Scientist: How does an antibody grip a surface where short strands run into proline-rich loops, mixing oily side chains with polar groups and exposed backbone? That is the problem posed by this bacterial DUF7734 domain-containing protein.

The target sequence is MNIGKQLEQYTLKNPQEVLLVTIAVDGEEEEISIFKGFSSSLTRSTPYDPDIPIIPETARVIKIDRLASPYHPLNPRYIQENLTLEEMQSLLIN

The starting antibody Fv is VH: EVQLVQSGAEVKKPGESLKISCKGSGYTFSNHWMGWVRQMPGKGLEWMGDIDPRFGDTYYSEKFKVQVTISADKSISTAYLQWSSLKASDTAMYYCARYSKPSGELSIYWGQGTLVTVSS VL: DIVMTQTPLSLSVTPGQPASISCRSSQSLDKSNGDRTLHWYLQKPGQSPQLLIYEVSNRAEGVPDRFSGSGSGTDFTLKISRVEAEDVGVYYCMQTYNPQPTFGQGTKVEIK

Predicted starting complex, target first:
Amino acid sequence: MNIGKQLEQYTLKNPQEVLLVTIAVDGEEEEISIFKGFSSSLTRSTPYDPDIPIIPETARVIKIDRLASPYHPLNPRYIQENLTLEEMQSLLIN
Amino acid sequence: EVQLVQSGAEVKKPGESLKISCKGSGYTFSNHWMGWVRQMPGKGLEWMGDIDPRFGDTYYSEKFKVQVTISADKSISTAYLQWSSLKASDTAMYYCARYSKPSGELSIYWGQGTLVTVSS
Amino acid sequence: DIVMTQTPLSLSVTPGQPASISCRSSQSLDKSNGDRTLHWYLQKPGQSPQLLIYEVSNRAEGVPDRFSGSGSGTDFTLKISRVEAEDVGVYYCMQTYNPQPTFGQGTKVEIK
Repeated sequence: MNIGKQLEQYTLKNPQEVLLVTIAVDGEEEEISIFKGFSSSLTRSTPYDPDIPIIPETARVIKIDRLASPYHPLNPRYIQENLTLEEMQSLLIN
Repeated sequence: EVQLVQSGAEVKKPGESLKISCKGSGYTFSNHWMGWVRQMPGKGLEWMGDIDPRFGDTYYSEKFKVQVTISADKSISTAYLQWSSLKASDTAMYYCARYSKPSGELSIYWGQGTLVTVSS
Repeated sequence: DIVMTQTPLSLSVTPGQPASISCRSSQSLDKSNGDRTLHWYLQKPGQSPQLLIYEVSNRAEGVPDRFSGSGSGTDFTLKISRVEAEDVGVYYCMQTYNPQPTFGQGTKVEIK
């Protein structure tokens, strides 16, 4: 299971949380919001394409932030900031 | 380029219903919250409420939550502000605003405003 | 609700001179996690509002460095080091400390 799907599964099991994931793809940084099993780009302005994964397999995870839902940009409520992928994967296992 | 285009000015009578719109383009509409702000003639700004268009969740200022309905249709990238029965005190400019905070940098885009005049 | 009080409500400035606008909240806006929840907007005549300063002191994209923000607790300040003709309009502070954002009543800045 790729990292994007693992993170989506986490938010399905933890619907009170939102993940903000900073990734690098082809030398550019992107920020992805993951909530209730859905991923959305907060930085990409290109039109929606259902055939392209939001977090591609070539992406490198820079950091992950855990927030209490809902993610409101004017009032974000952080639980944990600046998790590495490894730290986040420890939470995925239990 | 991000653009928010609002429906045109309205002249209405008390008791009439009204639904004004805000269409977003240049971005993925469902990925960003949309808020509504009232500005009464000669007065300041008042936050009315907002919506997360992906899930349809709405949040209202206590002042406005029984007076208006906020909704969105993500299939046409449009948010709405709606009254079931207008009052003369609803005369104001109404703005939509898209909120975003990518990488910790707050970014807000505003519509051009919709003037609503309610008079008998 | 958190009440935001701006002073002065109106300010007339000679071009090239500094201006300062105060914003006071009815309660502290300091969060224990360090989040900063006070922002500044400008509404130029006939235009929609625009973000100037977010999170107390960060200039929004495209905002000239003559604009600066500072403060903590209940007291916040927006400064314009040298007012230009394009800076005319109404300035608002806004808090996002809680889920119910509120604005100050506005400060009108005019050129003498």

Colleague: All structures and binding outcomes here come from computed models of the complex, not from measurement. H: and L: mark the heavy and light chains, each numbered sequentially, and unprefixed residues belong to the target. Each round is compared with the parent sequence, the best design so far.

Scientist: What happens with H:D50Y and L:T96L?

Colleague: They are predicted to impair binding. H:Asp50 hydrogen-bonds to His72, and L:Thr96 to the backbone of Leu74. Leucine lacks threonine's hydroxyl and tyrosine is much larger than aspartate, so either could disturb the fit, but the variant has no reliable modelled placement.

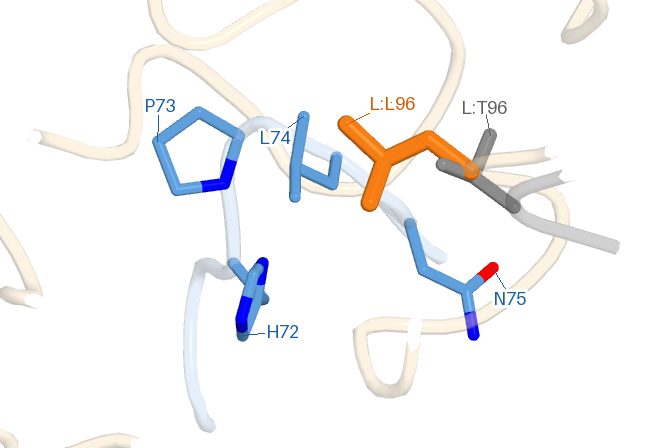
L:T96L is laid onto the parent's pose near His72, Pro73, Leu74 and Asn75, with the old side chain gray, the new one orange and target residues blue. Here and below, any dashes link polar atoms that lie close in one sampled model; the discussion ignores those that don't recur across predictions.

Scientist: And H:T28E with H:S100G?

Colleague: That pair scores below the parent sequence. H:Thr28 bonds to the Thr46 backbone, while H:Ser100 only grazes Pro73. The new contacts are uncertain, so the cause stays open.

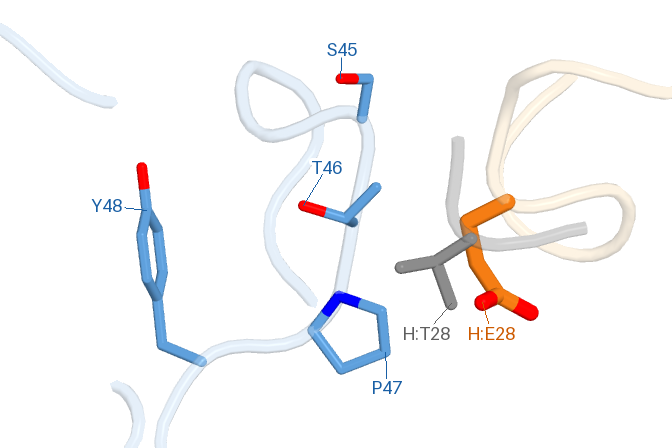
H:T28E is shown beside Ser45, Thr46, Pro47 and Tyr48.

Scientist: What about H:Y99L and H:S100W?

Colleague: A predicted loss. H:Tyr99 rests against His72 and Leu74. Removing its ring, or crowding Pro73 with tryptophan, might explain why the variant finds no settled position.

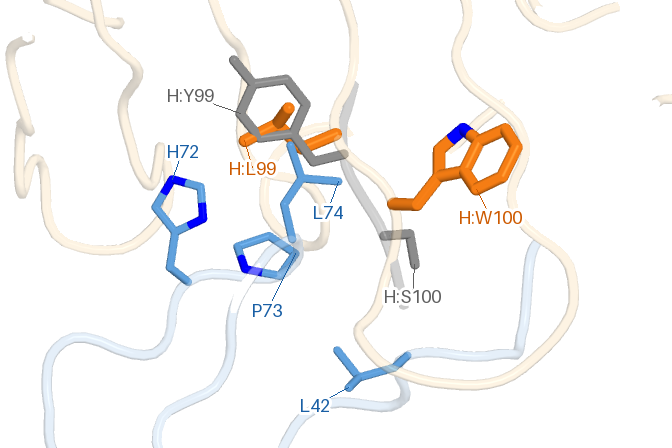
H:Y99L and H:S100W appear with Leu42, His72, Pro73 and Leu74.

Scientist: How do H:N31L, H:F55A and H:S103Y fare?

Colleague: Together they are predicted to impair binding. In the parent, H:Asn31 bonds to the Ser41 backbone, H:Phe55 lies against Phe35 and Phe38, and the H:Ser103 backbone bonds to Glu31. Losing an amide and an aromatic ring is plausibly costly, though the new arrangement is unresolved.

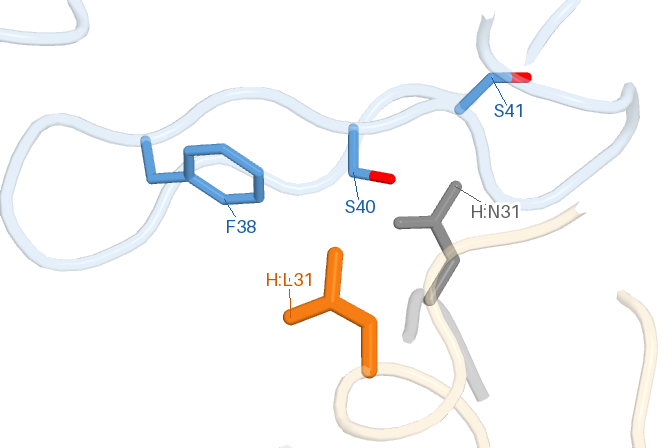
H:N31L is shown near Phe38, Ser40 and Ser41.

Scientist: What do H:G26Q and L:D35Q do?

Colleague: They give a predicted gain and enter the parent sequence. L:Asp35, in CDR-L1, only brushes Pro76 and Tyr78, whereas glutamine sits against Pro76 and hydrogen-bonds to its backbone. Its longer reach and donor amide probably help, since H:Gln26 skims Ser45 just as glycine does, but neither mutation is tested alone.

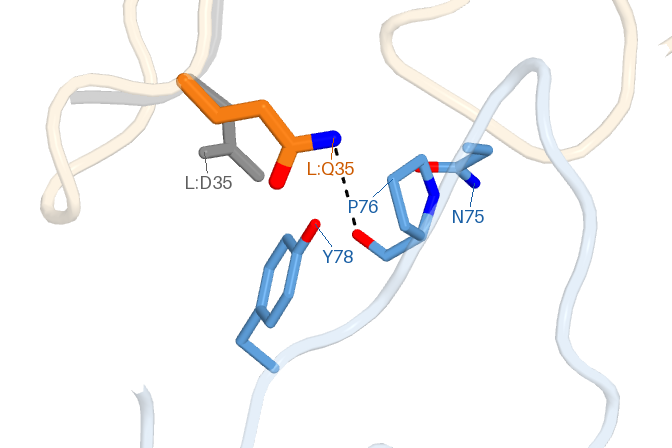
L:D35Q appears beside Asn75, Pro76 and Tyr78.

Scientist: And H:K101S, L:K31Y and L:Q35N?

Colleague: They score far below the parent. H:Lys101 leans on Pro73, L:Lys31 bonds to Asn75, and L:Gln35 holds Pro76. Serine and asparagine may fall short of that loop, and tyrosine may fit poorly, but no dependable structure distinguishes these possibilities.

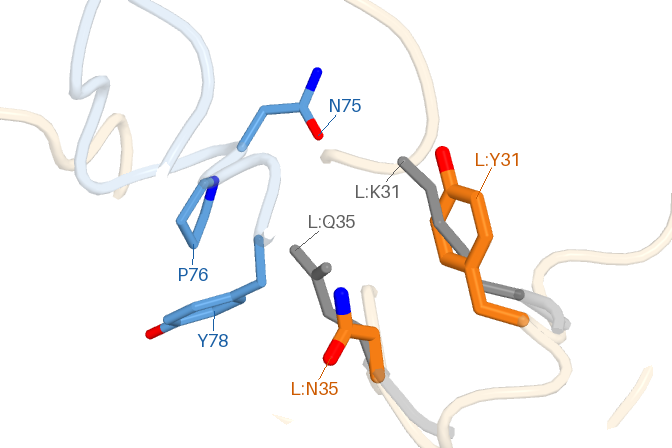
L:Q35N and L:K31Y are laid onto the parent's pose near Asn75, Pro76 and Tyr78.

Scientist: What comes of H:S100W with L:T96M?

Colleague: A large predicted loss, with no trustworthy placement. Methionine cannot reproduce the hydroxyl bond from L:Thr96 to the Leu74 backbone, and tryptophan adds bulk near Pro73. Both positions may prefer small residues, although neither is isolated.

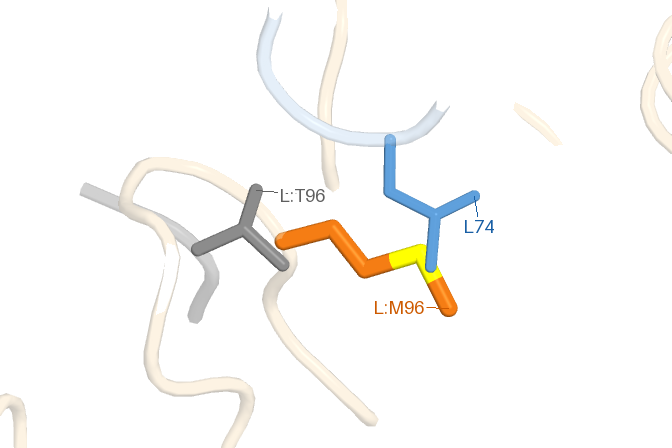
L:T96M is shown with Leu74.

Scientist: How about H:W33S and L:Y97S?

Colleague: They are predicted to impair binding severely. H:Trp33 spans Pro70, Tyr71, His72 and Pro73 and bonds to the Tyr71 backbone, while L:Tyr97 hardly reaches Asn75. The variant's contacts are unclear, but losing the broad indole seems the likelier cause.

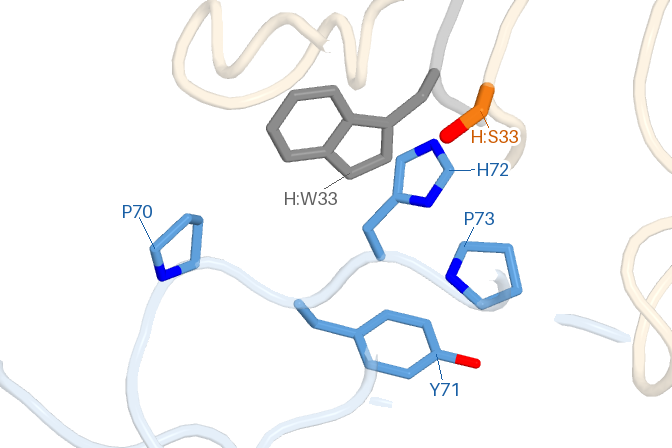
H:W33S appears against Pro70, Tyr71, His72 and Pro73.

Scientist: And H:N31Q with H:Y99M?

Colleague: This variant falls far below the parent in the predictions. H:Asn31 bonds to Ser40 and the Ser41 backbone, and H:Tyr99 covers His72, Pro73 and Leu74. A longer amide could misalign those bonds, and methionine lacks a flat ring, though the model is too uncertain to confirm either explanation.

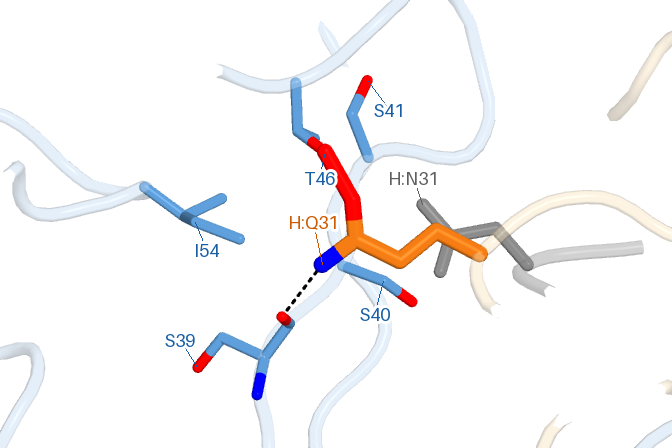
H:N31Q is shown among Ser39, Ser40, Ser41, Thr46 and Ile54.

Scientist: What happens with H:R54K and L:P101F?

Colleague: The pair is predicted to improve binding and is carried forward. Lysine keeps arginine's hydrogen bond to Ser40. L:Pro101, in CDR-L3, makes no lasting target contact, but phenylalanine meets His72, Leu74 and Asn75. The ring probably fills unused space, though the gain belongs to the pair.

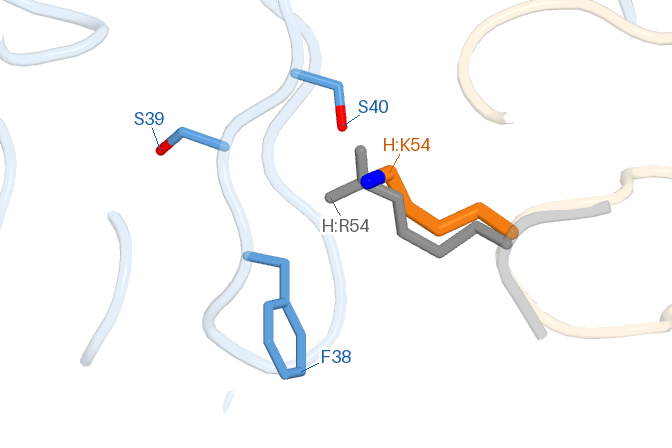
H:R54K appears near Phe38, Ser39 and Ser40.

Scientist: What about H:H32A and H:K101W?

Colleague: The predicted loss is large. H:His32 contacts Leu42, and H:Lys101 contacts Pro73. Alanine may leave a gap and tryptophan may crowd the loop, but the variant cannot be placed reliably.

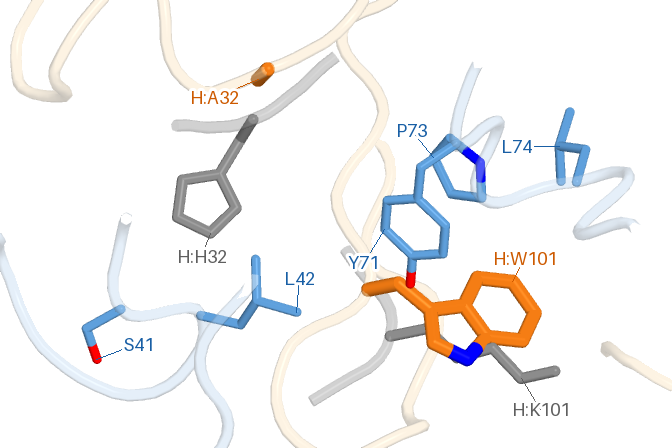
H:K101W and H:H32A are shown with Ser41, Leu42, Tyr71, Pro73 and Leu74.

Scientist: How do H:T58I, H:P102V and H:E105K fare?

Colleague: They score above the parent, and all are kept. H:Pro102, in CDR-H3, only skims Glu31, Leu42 and Thr43, while branched valine settles against Thr43. The other two positions lack steady target contacts before and after. Elsewhere, H:Asp57 gains Pro70, and H:Tyr59 trades Pro70 for His72 and a bond to Asn75. L:Lys31 loses its Asn75 bond and H:Tyr99 leaves Pro73, so the benefit may involve a wider adjustment.

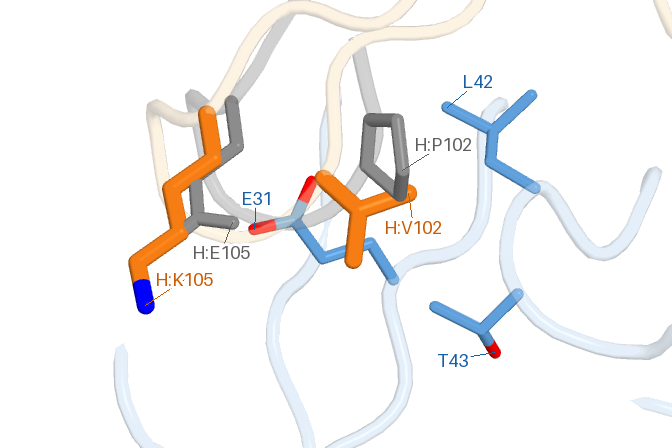
H:P102V and H:E105K appear with Glu31, Leu42 and Thr43.

Scientist: And H:Y99N, H:L106Q and L:F101L?

Colleague: They are predicted to impair binding greatly. H:Asn99 and L:Leu101 still touch Leu74, but both lose His72, and L:Leu101 also loses Asn75. H:Gln106 retains little of leucine's contact with Leu74, and H:Tyr59 returns to Pro70, giving up its Asn75 bond. This suggests the loop favors large aromatic and hydrophobic partners.

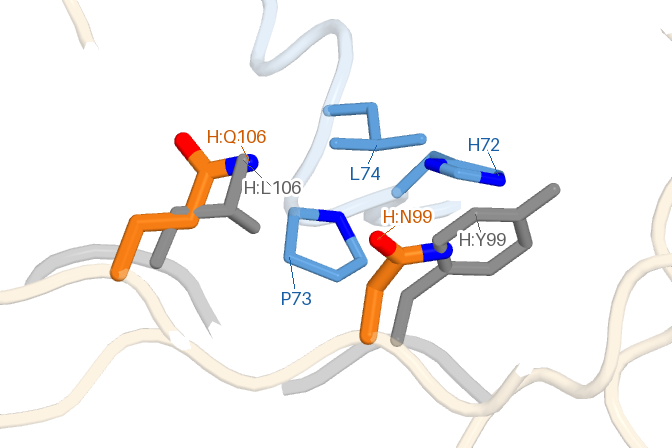
H:Y99N and H:L106Q are shown around His72, Pro73 and Leu74.

Scientist: What do H:Y27N and L:Y97D do?

Colleague: Predicted binding is about unchanged, so the parent stays. H:Asn27 grazes Ser45 as tyrosine does, and L:Asp97 keeps the bond to Asn75, presumably because it uses the binder's backbone. L:Gln35 loses its Pro76 bond, perhaps offset by L:Asn33 bonding to Glu81 and L:His39 meeting Leu74.

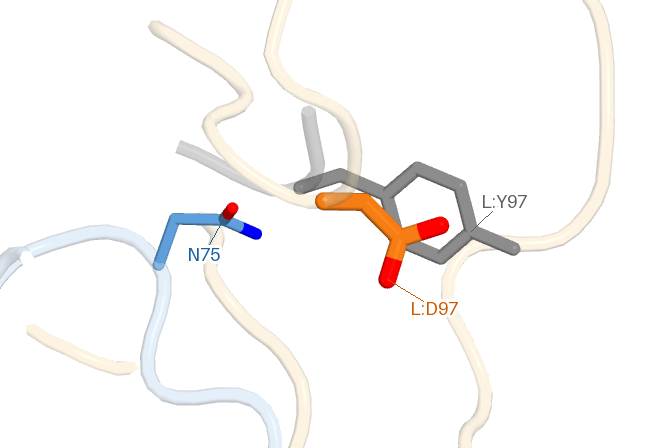
L:Y97D appears beside Asn75.

Scientist: How about H:K54Q with L:Q35S?

Colleague: They score roughly level with the parent and are not kept. The hydrogen bonds from these positions to Ser40 and Pro76 disappear, and serine scarcely reaches Pro76 or Tyr78. L:His39 gains Leu74, but the contacts do not fully explain the tolerance.

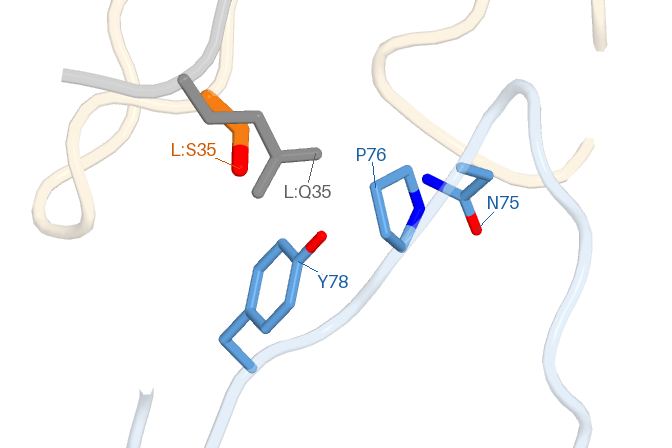
L:Q35S is shown near Asn75, Pro76 and Tyr78.

Scientist: What comes of H:N31R and L:Q35W?

Colleague: A predicted loss. Arginine bonds to the Ser41 and Arg44 backbones but gives up asparagine's hold on Ser40. Tryptophan stays against Pro76 without the hydrogen bond or the Tyr78 contact. Since the previous round tolerates losing those light-chain contacts, H:N31R is the stronger suspect.

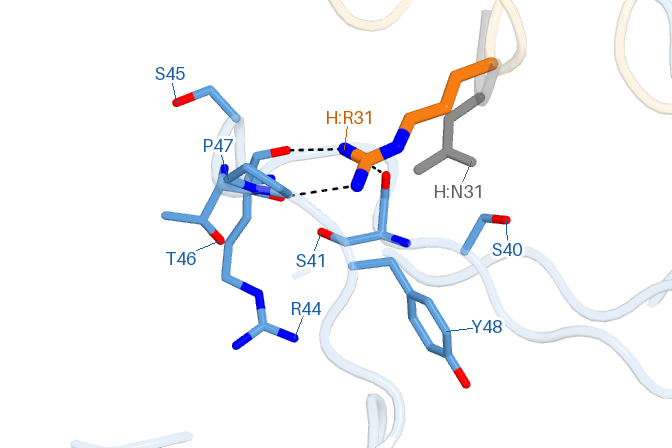
H:N31R appears with Ser40, Ser41 and the stretch from Arg44 to Tyr48.

Scientist: And H:T28E with H:S103L?

Colleague: They are predicted to improve binding and join the parent sequence. H:Leu103 keeps the backbone bond to Glu31 and adds contact with Glu29, Glu31 and Thr43, plausibly along their carbon portions. H:Lys101 and H:Val102 also pick up Pro73 and Leu42, respectively. H:Glu28 loses the Thr46 bond and has no stable target contact, so leucine is the likelier contributor.

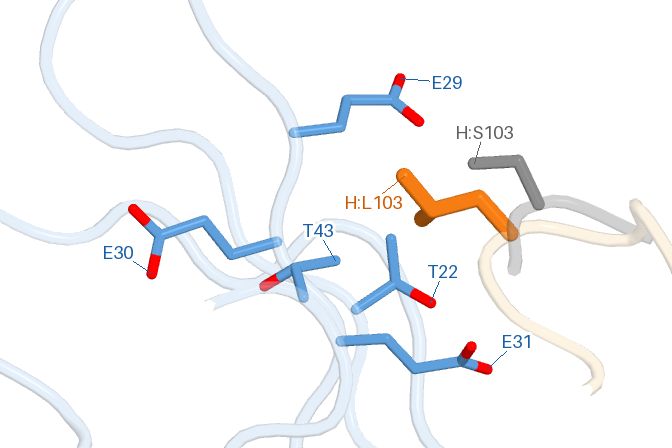
H:S103L is shown among Thr22, Glu29, Glu30, Glu31 and Thr43.

Scientist: Which design is best overall?

Colleague: The one carrying H:G26Q, H:T28E, H:R54K, H:T58I, H:P102V, H:S103L, H:E105K, L:D35Q and L:P101F. It scores far above the start, with a confidently predicted interface.

Its sequence is VH: EVQLVQSGAEVKKPGESLKISCKGSQYEFSNHWMGWVRQMPGKGLEWMGDIDPKFGDIYYSEKFKVQVTISADKSISTAYLQWSSLKASDTAMYYCARYSKVLGKLSIYWGQGTLVTVSS VL: DIVMTQTPLSLSVTPGQPASISCRSSQSLDKSNGQRTLHWYLQKPGQSPQLLIYEVSNRAEGVPDRFSGSGSGTDFTLKISRVEAEDVGVYYCMQTYNPQFTFGQGTKVEIK

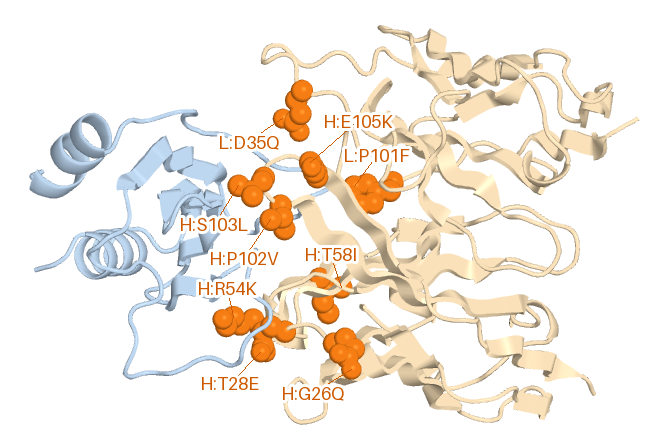
The whole final complex shows the target in pale blue and the binder in pale orange, with side chains that differ from the start as orange spheres.

Scientist: So what does this target want from a binder?

Colleague: The predictions favor enclosing the loop from Pro70 to Pro76 with aromatics at H:Trp33, H:Tyr59, H:Tyr99 and L:Phe101, supported by hydrophobic H:Leu106 and compact hydrogen-bonding residues at H:Asp50 and L:Thr96. They also favor a short amide at H:Asn31 for Ser40 and Ser41, a ring at H:Phe55 for Phe35 and Phe38, and aliphatic H:Val102 and H:Leu103 near Thr43.

H:Tyr27, H:Lys54, L:Gln35 and L:Tyr97 tolerate some change. Because the mutations come in groups, individual preferences remain inferences, but the predictions argue against stripping the aromatics around His72 and Leu74 or adding bulk at H:Asn31, H:Ser100, H:Lys101 and L:Thr96.